Mutating a minibinder against the antitoxin EndoAI

The site on this target, the CopG family transcriptional regulator / antitoxin EndoAI from Bacillota, poses a problem of mixed chemistry. Acidic side chains that need water or a polar partner lie beside tyrosines, valines and a cysteine, and a 94-residue helical minibinder has to accommodate both kinds. Nothing here is measured; every structure and outcome is a prediction.

Target sequence: MVTLEQKLQQEVIGSCEIAEKEYGCNMTRFLETINRFGIVRTAQEIFRKGRTSDCFNKLVEARVLELTMEATIVKAQYAELFTDEEVNYCYDLLCEKGYY

Starting binder: MSKIKKVFRKFLEILDEIEEKAETATEEELEEFQEKAKEELLKLIVEEIDDENDREKLADYVEAKFRWLVRASSDDENLKEVIKKQRKNIKKVI

Computed backbone of the complex, before any changes:
Amino acid sequence: MVTLEQKLQQEVIGSCEIAEKEYGCNMTRFLETINRFGIVRTAQEIFRKGRTSDCFNKLVEARVLELTMEATIVKAQYAELFTDEEVNYCYDLLCEKGYY
Amino acid sequence: MSKIKKVFRKFLEILDEIEEKAETATEEELEEFQEKAKEELLKLIVEEIDDENDREKLADYVEAKFRWLVRASSDDENLKEVIKKQRKNIKKVI
Repeated sequence: MVTLEQKLQQEVIGSCEIAEKEYGCNMTRFLETINRFGIVRTAQEIFRKGRTSDCFNKLVEARVLELTMEATIVKAQYAELFTDEEVNYCYDLLCEKGYY
Repeated sequence: MSKIKKVFRKFLEILDEIEEKAETATEEELEEFQEKAKEELLKLIVEEIDDENDREKLADYVEAKFRWLVRASSDDENLKEVIKKQRKNIKKVI
């Protein structure tokens, strides 16, 4: 049985693999952190530091923001794993980069 | 002027109205006002944004912003801070 957190984690990992293959992203450290601490704890630490997931700006330039952790987290099925402030941090970041 | 900026400008007007209404309204009255304001903004999205995918993404954005506003409305200082944050971020993109 796969939990909601595990579903989010697998989707983010899959997007990282595409970003590595198609856009030359280095996701090694990000993936190590996800595998060690899980996607929710990893994301919350990034939010707490006011940063973005790895390779975010390259994916902005390539116009494939749907591959980012931030764009995945805001999907309705996953948003309940995070606080309103955390979800809206992702929305604001994506909005600033023209995702909407 | 882009049509998405028209939506964001309407959102800024609504934030001003929410802040003003919060001075005198009960929590229930404020929640009803916010729901009506959200529906007006969602209607504007349907009217102004031609692409279905863009409409859906922008509607999801709006739903998340209003959910935060409604949940913040139980505490006057928290609501003011959430409005301030949302206003600041919207102004970056208009």

The binder lays helix 3 along the target's helix spanning D84 to E96, with support from helices 1 and 4. Each step mutates the template, meaning the best design so far.

The first step is A64→P in the binder's helix 3, where alanine rests against target Y91. Compared with the template, the variant shows a predicted loss of affinity. Proline keeps the Y91 contact and its backbone hydrogen-bonds to target N88, but neighboring residues lose some packing, probably because proline distorts the helix.

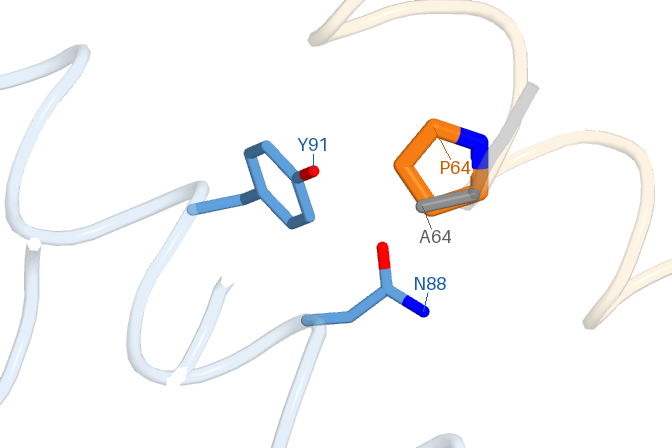
A64→P beside target N88 and Y91, with the old side chain gray, the new one orange and target residues blue. Only one of the repeated predictions is pictured each time, with dashes for its possible hydrogen bonds; only those that persist from model to model count as bonds in the text.

A25→G changes a binder loop residue with no persistent target contact. It is expected to leave affinity essentially intact. Glycine makes no contact either, which likely explains the indifference, and the template keeps alanine.

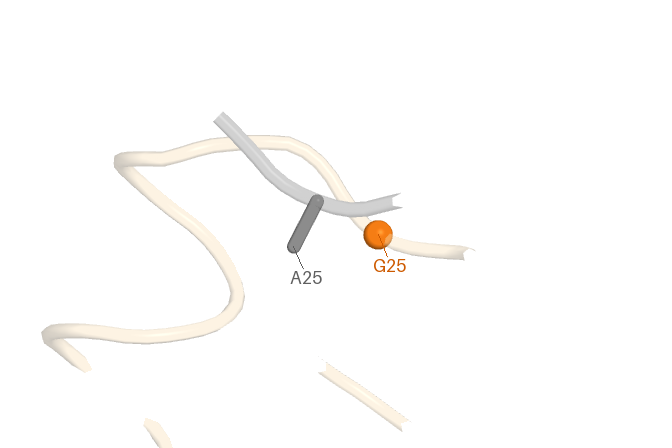
A25→G, with no target residue near enough to draw.

K65→E reverses the charge of a helix 3 lysine that packs against and hydrogen-bonds to target N88 and forms a salt bridge with target D92. The variant's computed affinity is far lower than the template's. No reliable binding arrangement emerges; presumably glutamate turns attraction to D92 into repulsion.

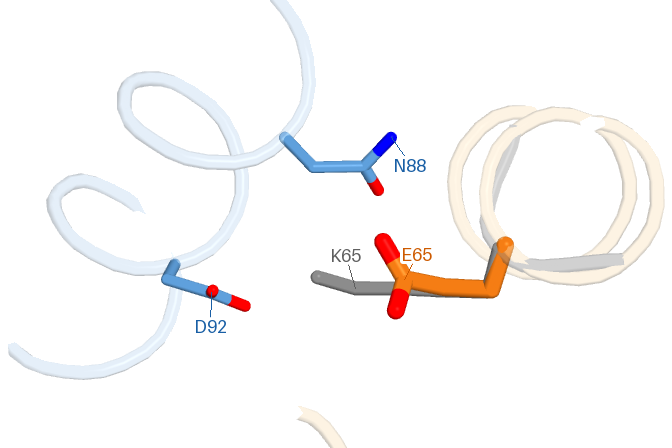
K65→E, superimposed on the earlier design's pose, with target N88 and D92.

Y61→F removes the hydroxyl from a helix 3 ring lying against target Y91, C95 and Y100. The mutation produces much tighter predicted binding and enters the template. Phenylalanine keeps those partners, and binder A64 gains a backbone hydrogen bond to target N88. This largely nonpolar patch probably prefers a ring with no hydroxyl to strip of water.

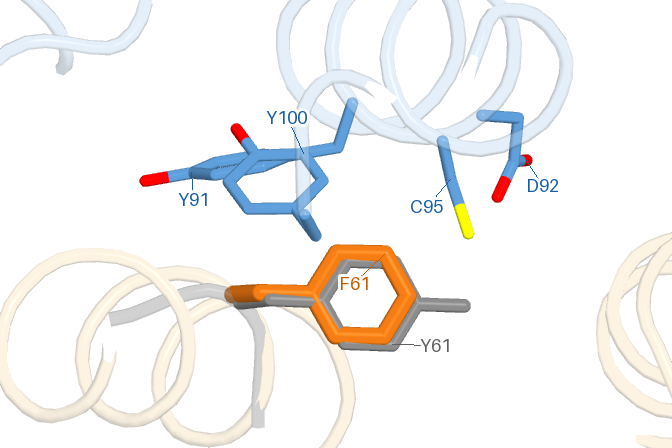
Y61→F among target Y91, D92, C95 and Y100.

F8→V shortens a helix 1 side chain that touches target C95. In the model, this interface binds far worse, and the binder cannot be placed with confidence. Valine, short and branched at its beta carbon, may support the helix and its packing poorly.

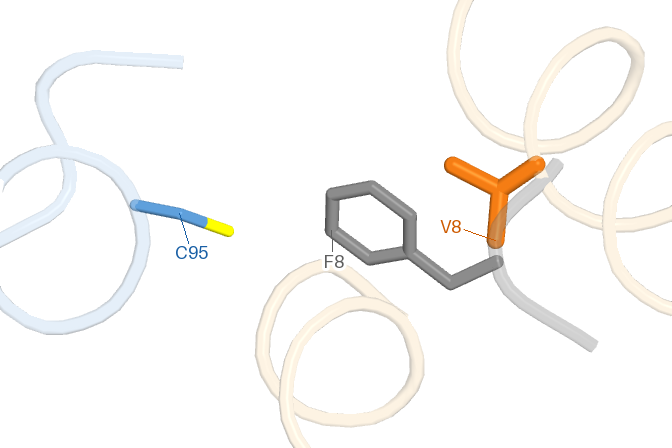
F8→V near target C95.

A64→I enlarges the alanine that contacts target Y91 and, through its backbone, N88. Judged against the template, the predicted hold is far looser. Isoleucine reaches target V74 and V87, and binder R67 gains polar contacts, but binder F61 loses target C95 and Y100. In this template, the added bulk seems to lever the ring off its patch.

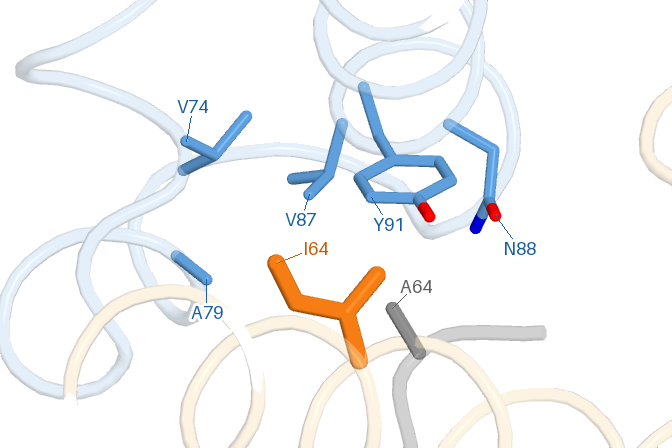
A64→I with target V74, A79, V87, N88 and Y91.

K57→R replaces a helix 3 lysine that lies along target Y99 and Y100 and hydrogen-bonds to the Y99 backbone. The variant shows a loss of computed affinity. Arginine retains the packing without the hydrogen bond, suggesting that the geometry of the tip matters beyond its charge.

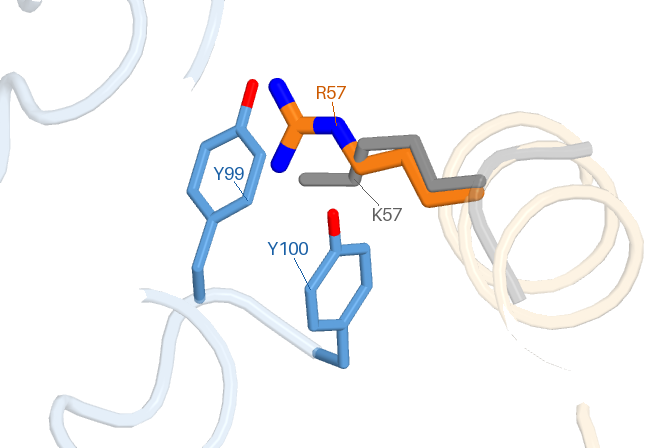
K57→R beside target Y99 and Y100.

V93→I adds a carbon to a helix 4 residue resting on target C95. This is expected to lower affinity sharply. Isoleucine still touches C95, so the contacts do not explain the drop.

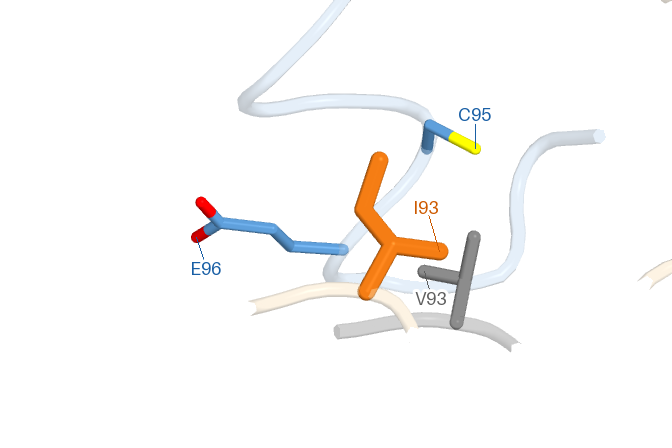
V93→I beside target C95 and E96.

K57→A truncates the lysine that engages target Y99 and Y100. Predicted affinity is far below the template's. Alanine touches only Y100, and a new salt bridge from binder R67 to target D84 does not compensate. Taken with the arginine result, this suggests that both lysine's long chain and its hydrogen bond contribute.

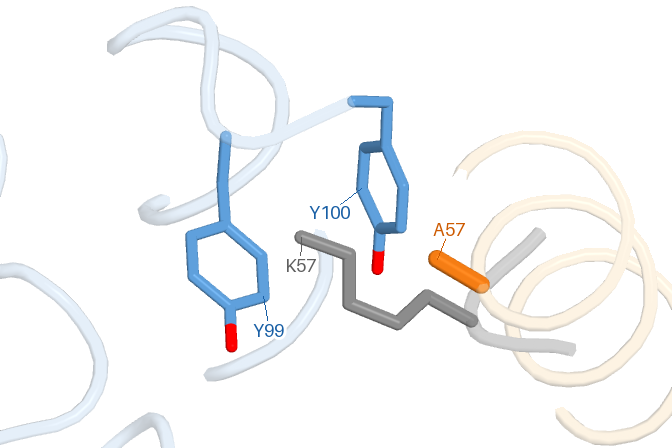
K57→A beside target Y99 and Y100.

R71→V replaces the helix 3 arginine that packs against target D84 and pairs with its charge. The mutation produces much looser binding in the model. Valine only grazes D84, and the missing salt bridge is the likely cause.

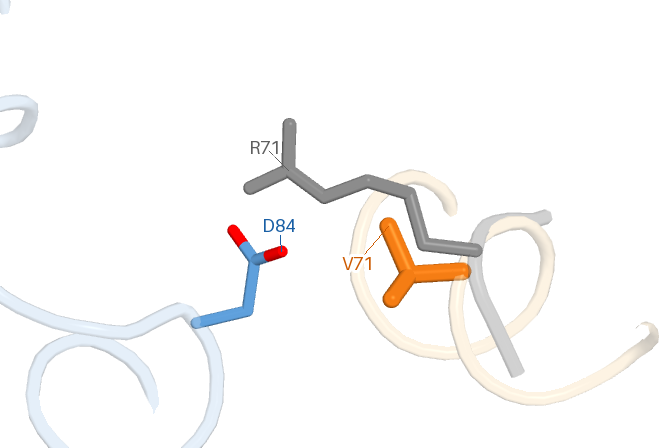
R71→V near target D84.

F8→L puts an aliphatic side chain in place of the helix 1 ring touching target C95. The interface is predicted to bind about as well as before, and the template keeps phenylalanine. Leucine hardly reaches C95, so valine's earlier penalty probably reflects its size or shape more than the loss of that contact.

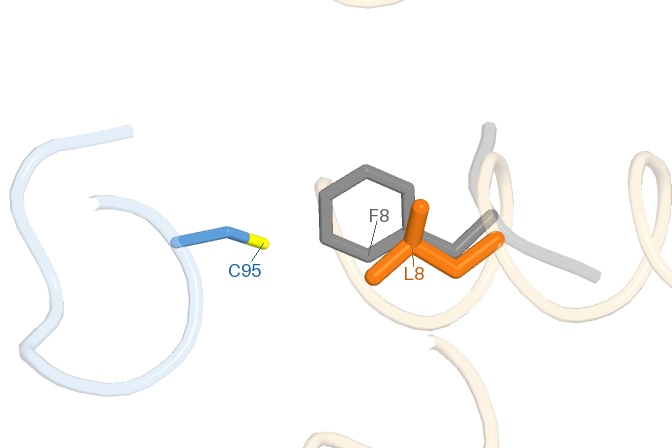
F8→L near target C95.

A64→Y puts a ring where the binder's alanine meets target N88 and Y91. The modelled hold is far looser than the template's. No dependable pose is found, plausibly because tyrosine cannot fit where the helices approach so closely.

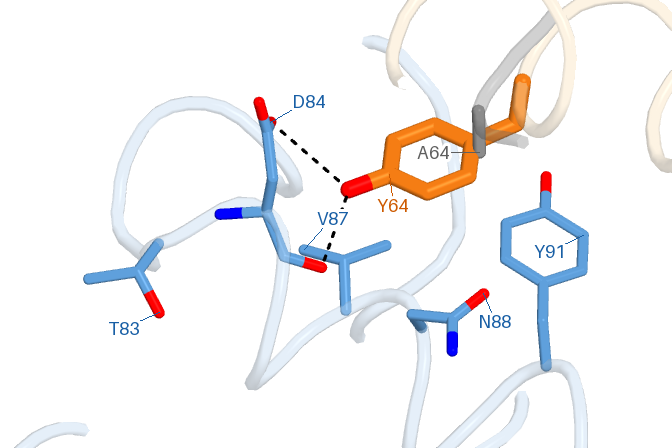
A64→Y with target T83, D84, V87, N88 and Y91.

A64→Q gives the same position, by target N88 and Y91, a flexible polar side chain. The variant shows a predicted loss of affinity. Glutamine touches target V87 and Y91, but the backbone bond to N88 disappears. Flexibility may make its bulk less costly here than that of isoleucine or tyrosine.

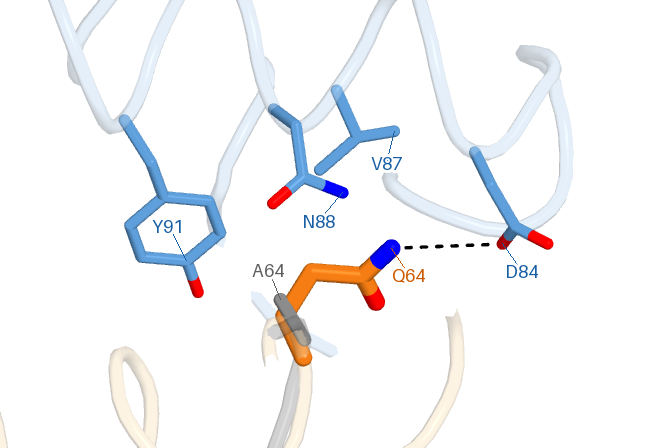
A64→Q with target D84, V87, N88 and Y91.

W68→M replaces a helix 3 tryptophan lying over target D84, E85 and N88. It is expected to raise affinity, and it joins F61 in the template. Methionine keeps D84 and N88 and trades E85 for the nonpolar V87, and the binder shifts. Binder F8 moves from target C95 to Y100, and binder D60 meets target K75 and A76. Meanwhile binder A64 loses its backbone bond to N88, and K65 its salt bridge to D92. The slimmer side chain may let the binder settle into a better overall fit.

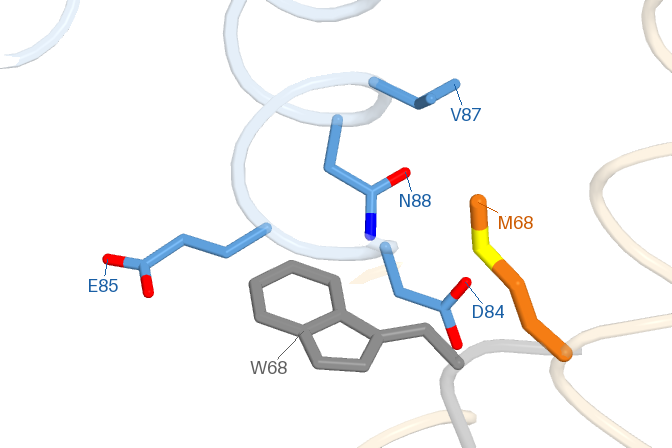
W68→M with target D84, E85, V87 and N88.

E23→K in helix 1 and N53→T in helix 3 come together, at binder positions without lasting target contacts. Computed affinity is about the same as the template's. Neither new residue engages the target, which is probably why, and neither is kept.

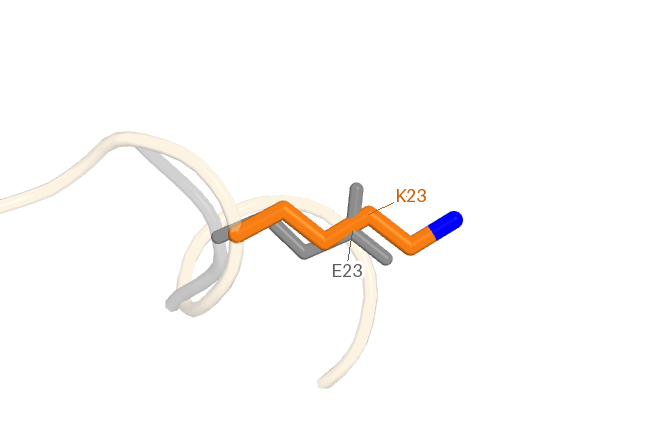
E23→K, with no target residue near enough to draw.

A64→I is paired with Q86→T in helix 4. The binder's alanine now touches target Y91, while its glutamine has no steady partner on the target. The predicted hold is firmer than the template's, and both mutations are kept. Isoleucine contacts target V74, A76, A79 and Y91, while threonine stays clear of the target. Binder D60 and R67 gain hydrogen bonds to the A76 backbone, though some contacts go, including binder I4 on target Y100. The shift that came with M68 may have made room for isoleucine, but no variant separates that from an effect of T86.

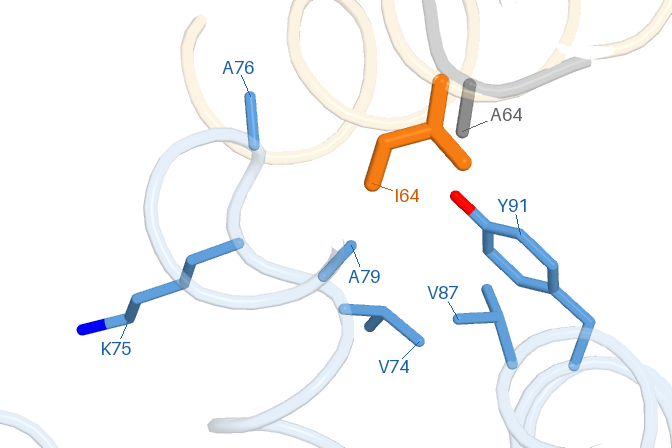
A64→I with target V74, K75, A76, A79, V87 and Y91.

The best design therefore carries Y61→F, A64→I, W68→M and Q86→T. Its interface is confidently modelled, and its predicted binding is far better than that of the starting binder.

Final binder: MSKIKKVFRKFLEILDEIEEKAETATEEELEEFQEKAKEELLKLIVEEIDDENDREKLADFVEIKFRMLVRASSDDENLKEVIKKTRKNIKKVI

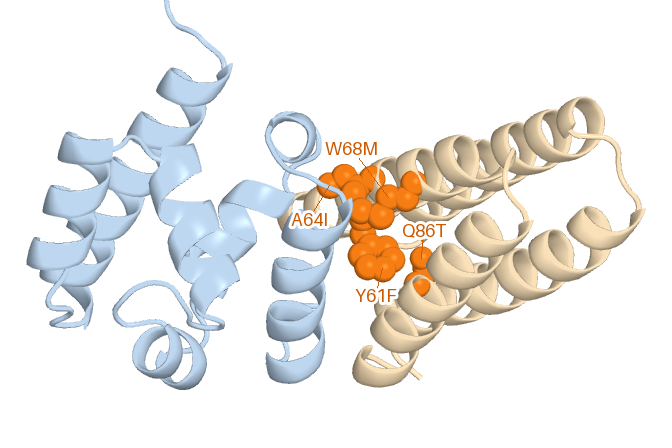
The final complex, with the target pale blue, the binder pale orange and side chains that differ from the start as orange spheres.

The predictions favor a binder whose helix 3 carries the interface, with nonpolar side chains in the middle and basic ones on either side. The middle wants phenylalanine at 61 against target Y91 and Y100, and flexible methionine at 68 reaching target V87. Position 64 depends on context: alanine beats every replacement tried alongside W68, while isoleucine is favored in the company of M68 and T86.

Around that center, the predictions favor lysine at 57 for the backbone of target Y99, lysine at 65 for target N88, and arginine at 71 for target D84. In the final model, binder K85 and K92 also pair with target D92 and E96. Position 8 suits a sizeable hydrophobic residue, phenylalanine or leucine, and 93 prefers valine to isoleucine. The changes to avoid are an acid at 65, short side chains at 8, 57 or 71, arginine at 57, proline at 64, and bulk at 64 where the pose leaves no room for it.